Designing an antibody Fv against a bacterial DUF2141 domain-containing protein

Our target is a bacterial DUF2141 domain-containing protein, with this sequence: MKTIAPLFAFAWLALGAATASAATVQIVVANIKEAKGTIRMSLCPQDKFLGDDCPYSGTAPATVPQATVVIPNVAPGVYAVQGYQDVNDNHKVDRTLLGVPEEGVAFSRDPSYFFAPPDFKDAAFTVSPQGTRVTLRLRYF

Here is the starting Fv, its heavy and light chains each numbered sequentially: VH: QVQLQQSGAELVKPGASVKISCKASGYTFTTHDMNWVKQRPGKGLEWIGQIDPDNGKTNYNGKFKGKATLTADKSSSTAYMQFSSLTSEDSAVYFCARTLQFVPNSFGYWGQGTTLTVSS VL: DIQMTQTTSSLSASLGDRVSISCRASQDIINGLNWYQQKPDGTVKLLIHYARKLASGVPSRFSGSGFGTDYSLTITNLEQEDIATYFCQQTKQLPATFGAGTKLEIK

Folding the sequences together gives this model.
Amino acid sequence: MKTIAPLFAFAWLALGAATASAATVQIVVANIKEAKGTIRMSLCPQDKFLGDDCPYSGTAPATVPQATVVIPNVAPGVYAVQGYQDVNDNHKVDRTLLGVPEEGVAFSRDPSYFFAPPDFKDAAFTVSPQGTRVTLRLRYF
Amino acid sequence: QVQLQQSGAELVKPGASVKISCKASGYTFTTHDMNWVKQRPGKGLEWIGQIDPDNGKTNYNGKFKGKATLTADKSSSTAYMQFSSLTSEDSAVYFCARTLQFVPNSFGYWGQGTTLTVSS
Amino acid sequence: DIQMTQTTSSLSASLGDRVSISCRASQDIINGLNWYQQKPDGTVKLLIHYARKLASGVPSRFSGSGFGTDYSLTITNLEQEDIATYFCQQTKQLPATFGAGTKLEIK
Repeated sequence: MKTIAPLFAFAWLALGAATASAATVQIVVANIKEAKGTIRMSLCPQDKFLGDDCPYSGTAPATVPQATVVIPNVAPGVYAVQGYQDVNDNHKVDRTLLGVPEEGVAFSRDPSYFFAPPDFKDAAFTVSPQGTRVTLRLRYF
Repeated sequence: QVQLQQSGAELVKPGASVKISCKASGYTFTTHDMNWVKQRPGKGLEWIGQIDPDNGKTNYNGKFKGKATLTADKSSSTAYMQFSSLTSEDSAVYFCARTLQFVPNSFGYWGQGTTLTVSS
Repeated sequence: DIQMTQTTSSLSASLGDRVSISCRASQDIINGLNWYQQKPDGTVKLLIHYARKLASGVPSRFSGSGFGTDYSLTITNLEQEDIATYFCQQTKQLPATFGAGTKLEIK
């Protein structure tokens, strides 16, 4: 006598949709004119752009003519980079009394910003799950 | 998270001096200028001045030169504003406010305010 | 000094409404204008910088507009939490100067 046991179809719950991707962002900072201080970069989603509370940041020593800032463990998405050369290592963008930066400043995609802070759309780029490399240029005033 | 904690309310007589404190936390105190703002009801807001806590350099609104003195103590992460020769027109709420790095002259974080009452 | 004028001292509106708050500068400020919100408990936060750019964490129902000397803050879909006083500030030059404020009430 053949007994046929019912096959339990075990639904393999694919939890892959809940896995957090961790991407590395490489920020190549060009046009560094002096090998002084620290290059400080922040990676900002739209709602944090131009704020002081961006969720990702990194640094590199200032080297001429460029340095690379590596930011690990970035969730894929749309971001902008904001940053500066911190010449005296005081962790601030030094400014004249008129608010003009005394240190090199940069944003991703090198938007025009002499007379206005840049718009997020002009600085924005996508961080892919495989990682992303972006180049930007310091501007001195 | 950035917090600016100001000292409590002050009740003083005309001609006295007072010193209001603003203790910063959640960031490195020396990395941003600290500003002070006066608020009287119906008069809006008036900028008093700013201090660079790293080097003590100040810039005052000319209206408040000789009235207000701004100082900062790095070791306690505290900014101070001292008034002298108080009059009833100095009765107001006073705020400390910290700038943003990438947006000049913009006050991104504010203390809770300190009420100063100058009364005979 | 640049004078900032908010001619409306108070404004009443209903939940879900769209309102605009005006601010005028005594000279061209070239979009150098910020908006601040002061809640009834006295707390202040930055809403808008450079006339129309949202500050970090500010809901998209807030927007700024204008040019030259005439600027506006617009709030759509008013919520109870929007009960506050709103101040404009010019950033073109020192001293920083502010409007007298516009108090928004929900009726």

Every structure and every change in binding we discuss is a prediction, and none is a measurement.

1. We begin with heavy Asn59 to Tyr, Phe102 to Glu and Tyr109 to Ser. Asn59 rests against target Leu97, Phe102 nestles among target Gln82, Gly83, Val93, Val105 and Phe107, and Tyr109 has no regular contact. With these mutations, predicted binding weakens, and we keep the starting design. The complex cannot be modelled reliably. A charge in that largely nonpolar pocket is a plausible cause, though we cannot separate the three.

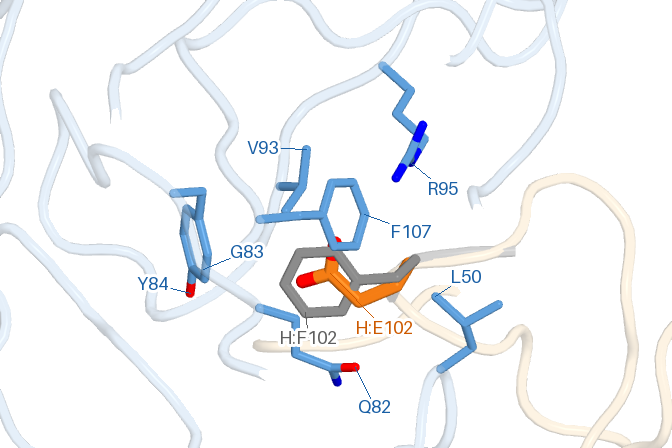
Heavy Phe102 to Glu near target Gln82, Val93 and Phe107, with the old side chain gray, the new one orange and target residues blue. Throughout, dashed lines are the polar contacts of just the one model drawn; some don't hold up in repeat predictions, and the text doesn't count them.

2. Now take heavy Pro104 to His, in CDR-H3, where the proline lies against target Gly99. The change seems to do almost nothing to predicted binding, and we leave it behind. Histidine keeps that contact and hydrogen-bonds to the backbone of target Leu98, so an extra bond need not bring a gain.

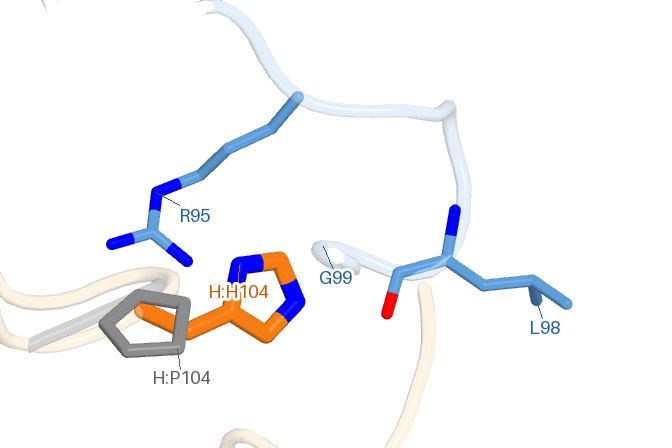
Heavy Pro104 to His, with target Arg95, Leu98 and Gly99.

3. Light Gly32 to Asn alters a CDR-L1 residue with no steady target contact. If we make this mutation, binding is expected to improve greatly, so this variant becomes the current lead. Asparagine makes no steady contact either, and heavy Gln101 loses a hydrogen bond to the backbone of target His91. Replacing a flexible glycine might steady the loop, but the contacts do not explain the gain.

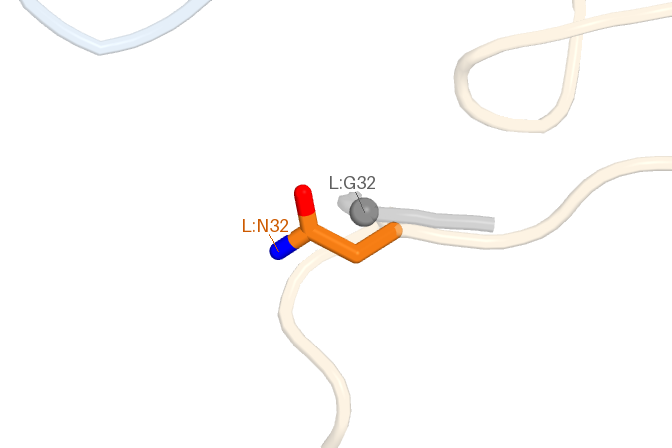
Light Gly32 to Asn, with no target residue close enough to draw.

4. Consider heavy Asp33 to Glu, Asn59 to Leu and Phe102 to Tyr. In the current lead, Asp33 and Asn59 only graze target Lys92 and Leu97 respectively, while Phe102 occupies its pocket. Note that predicted affinity falls sharply, so we keep none of them. Glu33 loses touch with the target, and Leu59 settles against target Leu97. Tyr102 reaches target Leu50 but gives up Val93 and Val105. Its hydroxyl may suit the pocket poorly, although the other mutations could share the blame.

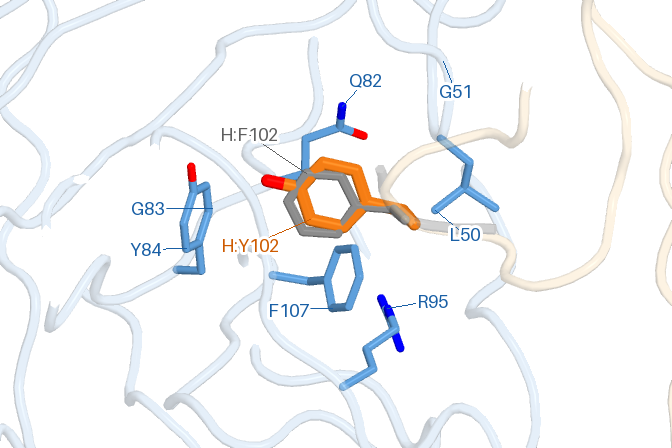
Heavy Phe102 to Tyr, with target Leu50, Gln82, Gly83 and Phe107.

5. Next come heavy Asp52 to Glu, Asp54 to Gly and Leu100 to Met. Heavy Asp52 forms a salt bridge with target Lys92, Asp54 brushes target Asn90, and Leu100 skims target Leu50 and Asp52. With these mutations, modelled binding improves, and all three enter the current lead. Glu52 keeps the bridge, Gly54 has no steady contact, and Met100 remains peripheral. Heavy Phe102 gains target Leu50 and heavy Gln101 recovers its bond to target His91, while light Ser56 loses one to target Asp53. The heavy loops may sit better, but no single mutation can claim the credit.

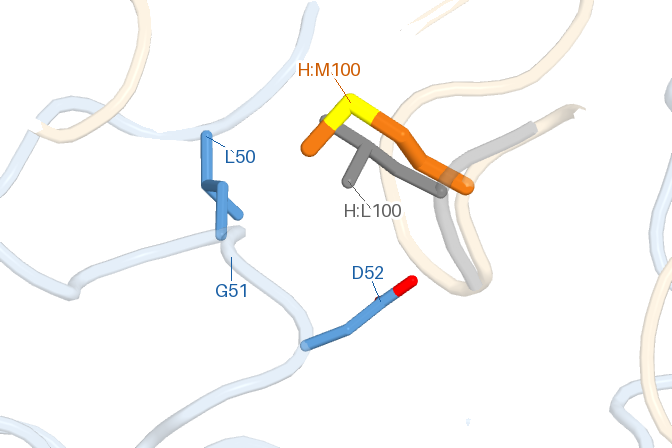
Heavy Leu100 to Met, with target Leu50, Gly51 and Asp52.

6. We turn to heavy Phe102 to Leu. The ring currently meets target Leu50, Gln82, Gly83, Val93, Val105 and Phe107. The change seems to hurt predicted binding, so phenylalanine stays. Of those partners, leucine keeps only Gln82, and heavy Pro104 slips away from target Gly99. Being hydrophobic is apparently not enough here: the pocket probably needs the reach and flat face of the ring.

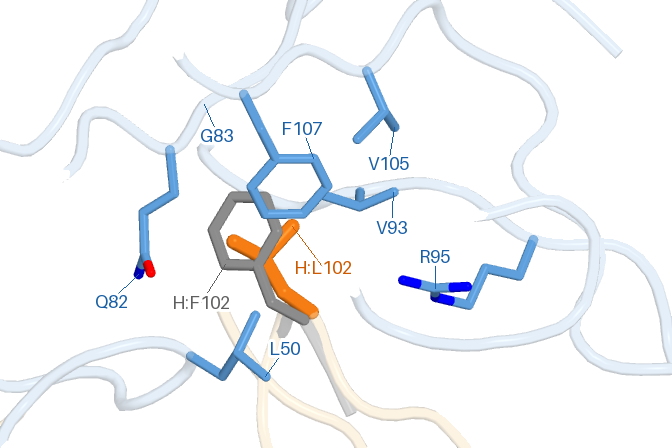
Heavy Phe102 to Leu, with target Gln82, Val93, Val105 and Phe107.

7. Heavy Gly108 to Asp adds a side chain at a CDR-H3 position with no regular target contact. If we make it, the prediction is that binding is severely compromised, and the current lead stands. The new carboxylate lies close to target Asp52. Heavy Gln101 loses its backbone bond to that residue, and light Tyr50 its bond to target Phe115. Repulsion between like charges is the likely cause, perhaps compounded by losing glycine's flexibility.

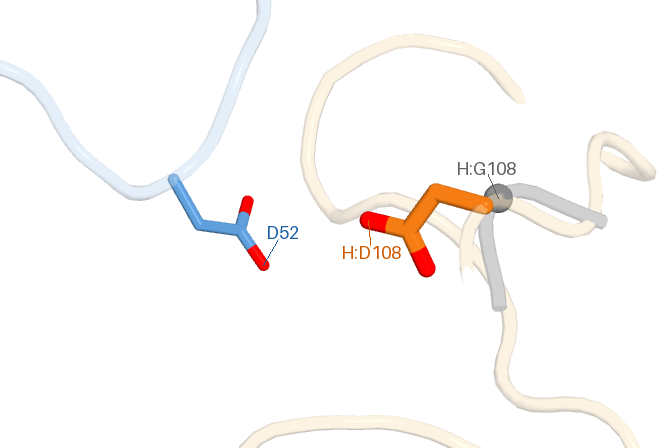
Heavy Gly108 to Asp, with target Asp52.

8. This variant combines heavy Met100 to Leu, heavy Phe102 to Leu and light Lys53 to Asn. Met100 skims target Leu50, Gly51 and Asp52, and Phe102 fills its pocket. Lys53, in CDR-L2, lies against target Pro117, bonds to its backbone and forms a salt bridge with target Asp119. Note the large drop in computed affinity, which rules the variant out. Leu100 stays peripheral, Leu102 again holds only target Gln82, and Asn53 merely brushes target Leu50 and Asp119. The drop exceeds that for Leu102 alone, plausibly because the salt bridge is gone, though the change at heavy 100 may contribute.

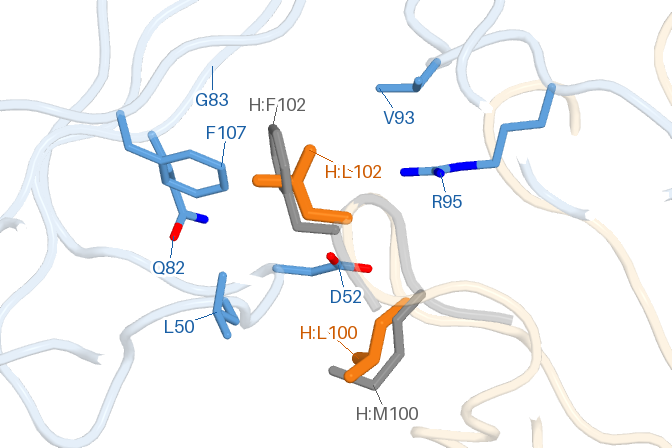
Heavy Phe102 to Leu and Met100 to Leu, with target Leu50, Asp52, Gln82 and Phe107.

9. Heavy Phe29 to Leu changes a CDR-H1 residue that has no steady contact with the target. With this mutation, predicted binding improves, and the variant takes over as the current lead. Leucine also stays clear of the target, so the contacts offer no explanation. This position usually faces into the antibody, and a smaller side chain might subtly reposition the loop.

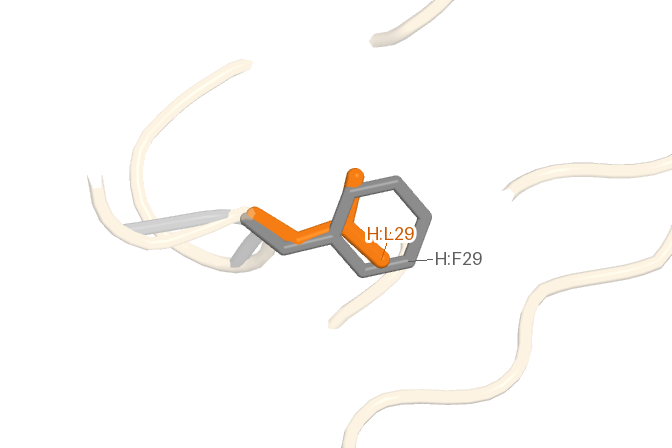
Heavy Phe29 to Leu, with no target residue within drawing range.

10. We meet heavy Phe102 to Leu again, now alongside heavy Leu29. Here the ring touches target Leu50, Gln82, Gly83, Val93 and Phe107. The change seems to hurt modelled binding, and we drop it. Once more leucine retains only target Gln82, and heavy Pro104 loses target Gly99, which supports the idea that leucine underfills the pocket.

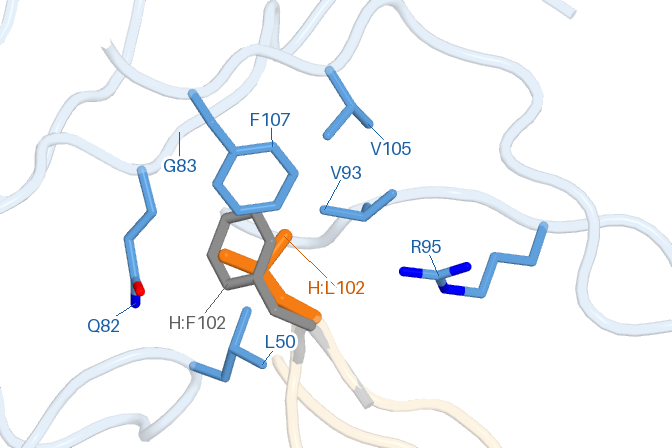
Heavy Phe102 to Leu, with target Leu50, Gln82, Val93 and Phe107.

11. Now take heavy Glu52 to Asp, heavy Gln101 to Glu and light Leu94 to Arg. Glu52 pairs with target Lys92, and Leu94 grazes target Leu97. Gln101 lies against target Lys92 and Val93, with hydrogen bonds involving backbone atoms to target Asp52, Val93 and Arg95. If we make all three, binding is expected to be badly compromised, so the current lead remains. No dependable binding arrangement emerges. Earlier designs accommodate heavy Asp52, so suspicion falls more on the new charges, Glu101 near target Asp52 and Arg94 near target Leu97, though neither is tested alone.

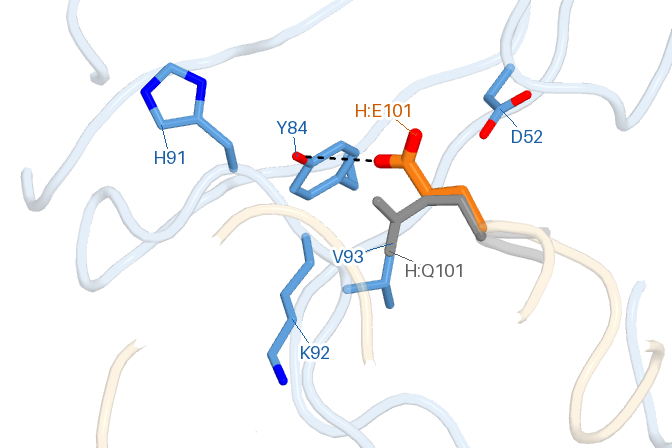
Heavy Gln101 to Glu, with target Asp52, His91, Lys92 and Val93.

12. Heavy Phe102 to Lys replaces the ring that sits among target Leu50, Gln82, Gly83, Val93 and Phe107. Note that predicted affinity weakens greatly, and we keep phenylalanine. Lysine holds only Leu50 and Gln82, while light Tyr50 and Lys53 stop resting against target Pro117. It probably both fills the pocket poorly and puts a charge in nonpolar surroundings.

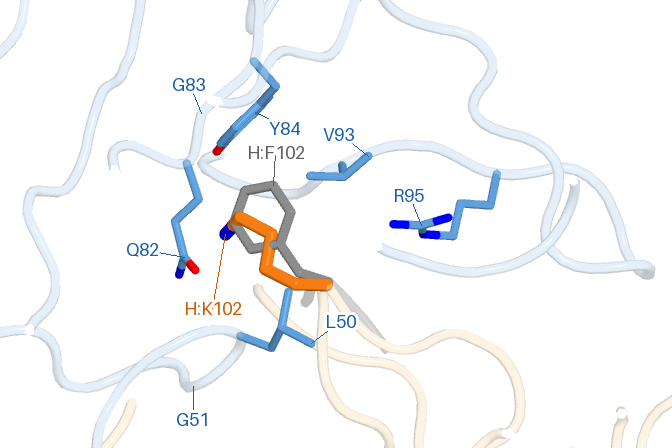
Heavy Phe102 to Lys, with target Leu50, Gln82, Gly83 and Val93.

13. Heavy Glu52 to Leu changes the CDR-H2 residue that forms a salt bridge with target Lys92. With this mutation, computed binding weakens, so glutamate stays. Leucine makes only glancing contact with the lysine and cannot pair with its charge, which likely accounts for the loss.

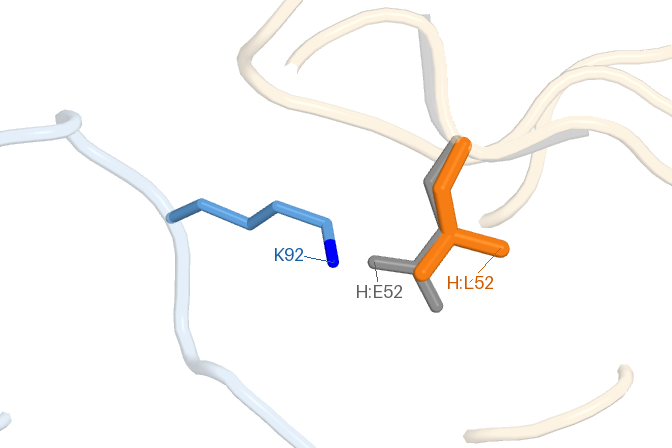
Heavy Glu52 to Leu, with target Lys92.

14. Consider heavy Thr31 to Leu, heavy Met100 to Tyr and light Tyr50 to His. Thr31 rests against target His91, and Met100 skims target Leu50, Gly51 and Asp52. Tyr50 covers target Ala116 and Pro117 and hydrogen-bonds to the backbone of target Phe115. The combination seems to hurt predicted binding badly, and we discard it. The modelled complex is too uncertain to show contacts. Crowding by the larger heavy-chain residues and the shorter reach of light His50 are both possible causes.

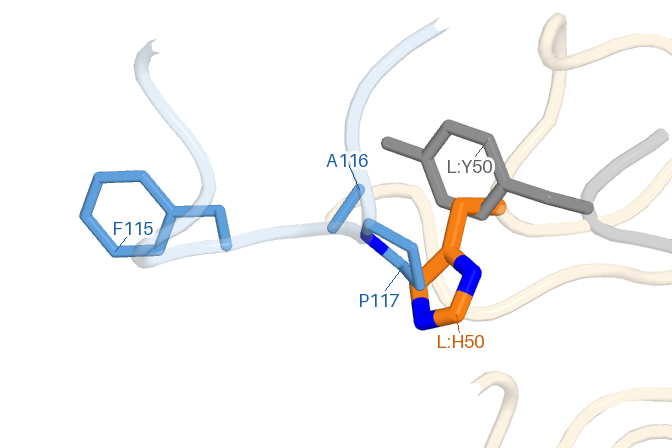
Light Tyr50 to His, with target Phe115, Ala116 and Pro117.

15. Heavy Glu52 to Tyr puts an aromatic ring in place of the salt-bridge partner of target Lys92. If we make it, the prediction is that binding is greatly compromised, and the current lead holds. We get no trustworthy placement of the antibody. Like leucine, tyrosine lacks the negative charge, and its bulk may explain why it fares worse still.

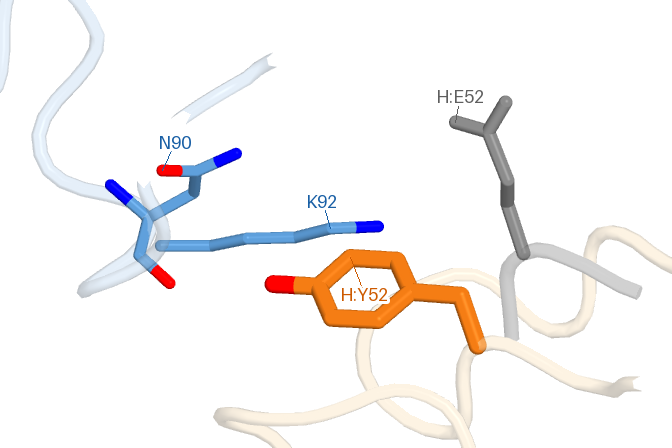
Heavy Glu52 to Tyr, with target Asn90 and Lys92.

16. This variant has heavy Asp33 to Tyr, heavy Val103 to Ile and light Leu94 to His. Asp33 forms a salt bridge with target Lys92, Val103 touches target Leu50, and Leu94 grazes target Leu97. Note that predicted affinity improves, so all three join the current lead. Tyr33 lies along target Lys92 and hydrogen-bonds to it and to the backbone of target Arg95. Ile103 keeps target Leu50, while light His94 and heavy Trp47 settle against target Leu97. Heavy Glu52 retains its bridge, though now close to the like charge of target Asp94. Closer packing may outweigh the lost Asp33 bridge, but the credit belongs to the group.

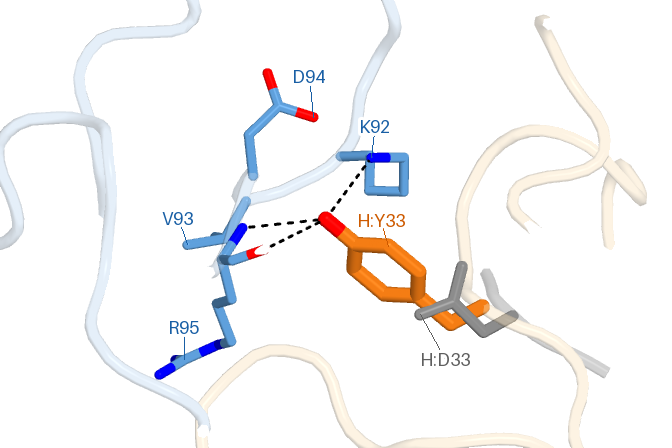
Heavy Asp33 to Tyr, with target Lys92, Val93, Asp94 and Arg95.

That variant is our best overall, with a confidently modelled interface and far better predicted binding than the start. It carries heavy Leu29, Tyr33, Glu52, Gly54, Met100 and Ile103, plus light Asn32 and His94.

Its sequence is: VH: QVQLQQSGAELVKPGASVKISCKASGYTLTTHYMNWVKQRPGKGLEWIGQIEPGNGKTNYNGKFKGKATLTADKSSSTAYMQFSSLTSEDSAVYFCARTMQFIPNSFGYWGQGTTLTVSS VL: DIQMTQTTSSLSASLGDRVSISCRASQDIINNLNWYQQKPDGTVKLLIHYARKLASGVPSRFSGSGFGTDYSLTITNLEQEDIATYFCQQTKQHPATFGAGTKLEIK

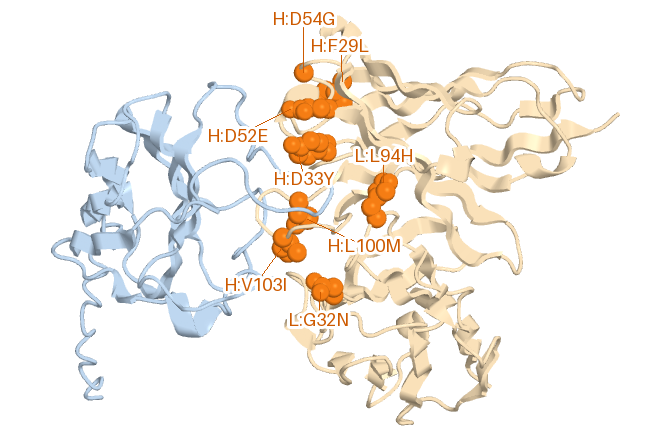
The whole final complex, with the target pale blue, the binder pale orange and side chains that differ from the start as orange spheres.

So what does this target want? The predictions favor phenylalanine at heavy 102, in the pocket formed by target Gln82, Gly83, Val105 and Phe107 on the strands and Leu50 and Val93 in the loops. They also favor an acid at heavy 52 to pair with target Lys92, and accommodate a neighboring tyrosine at heavy 33.

Around these anchors, the best model has heavy Gln101 bonding to the target's Val93 and Arg95, and heavy His32 and Arg98 meeting target Asp52. Nonpolar heavy Ile103 covers target Leu50, and the rings of heavy Trp47 and light His94 meet target Leu97. Light Tyr50 and Lys53 hold the target loop from Phe115 to Asp119. None of these is tested alone, so their individual worth is less certain. Light Asn32 and heavy Leu29 each improve predicted binding without steady target contact, which makes supporting loop positions worth exploring.

The predictions argue against smaller or charged residues at heavy 102, and probably tyrosine too, against leucine or tyrosine at heavy 52, and against placing an acid beside target Asp52.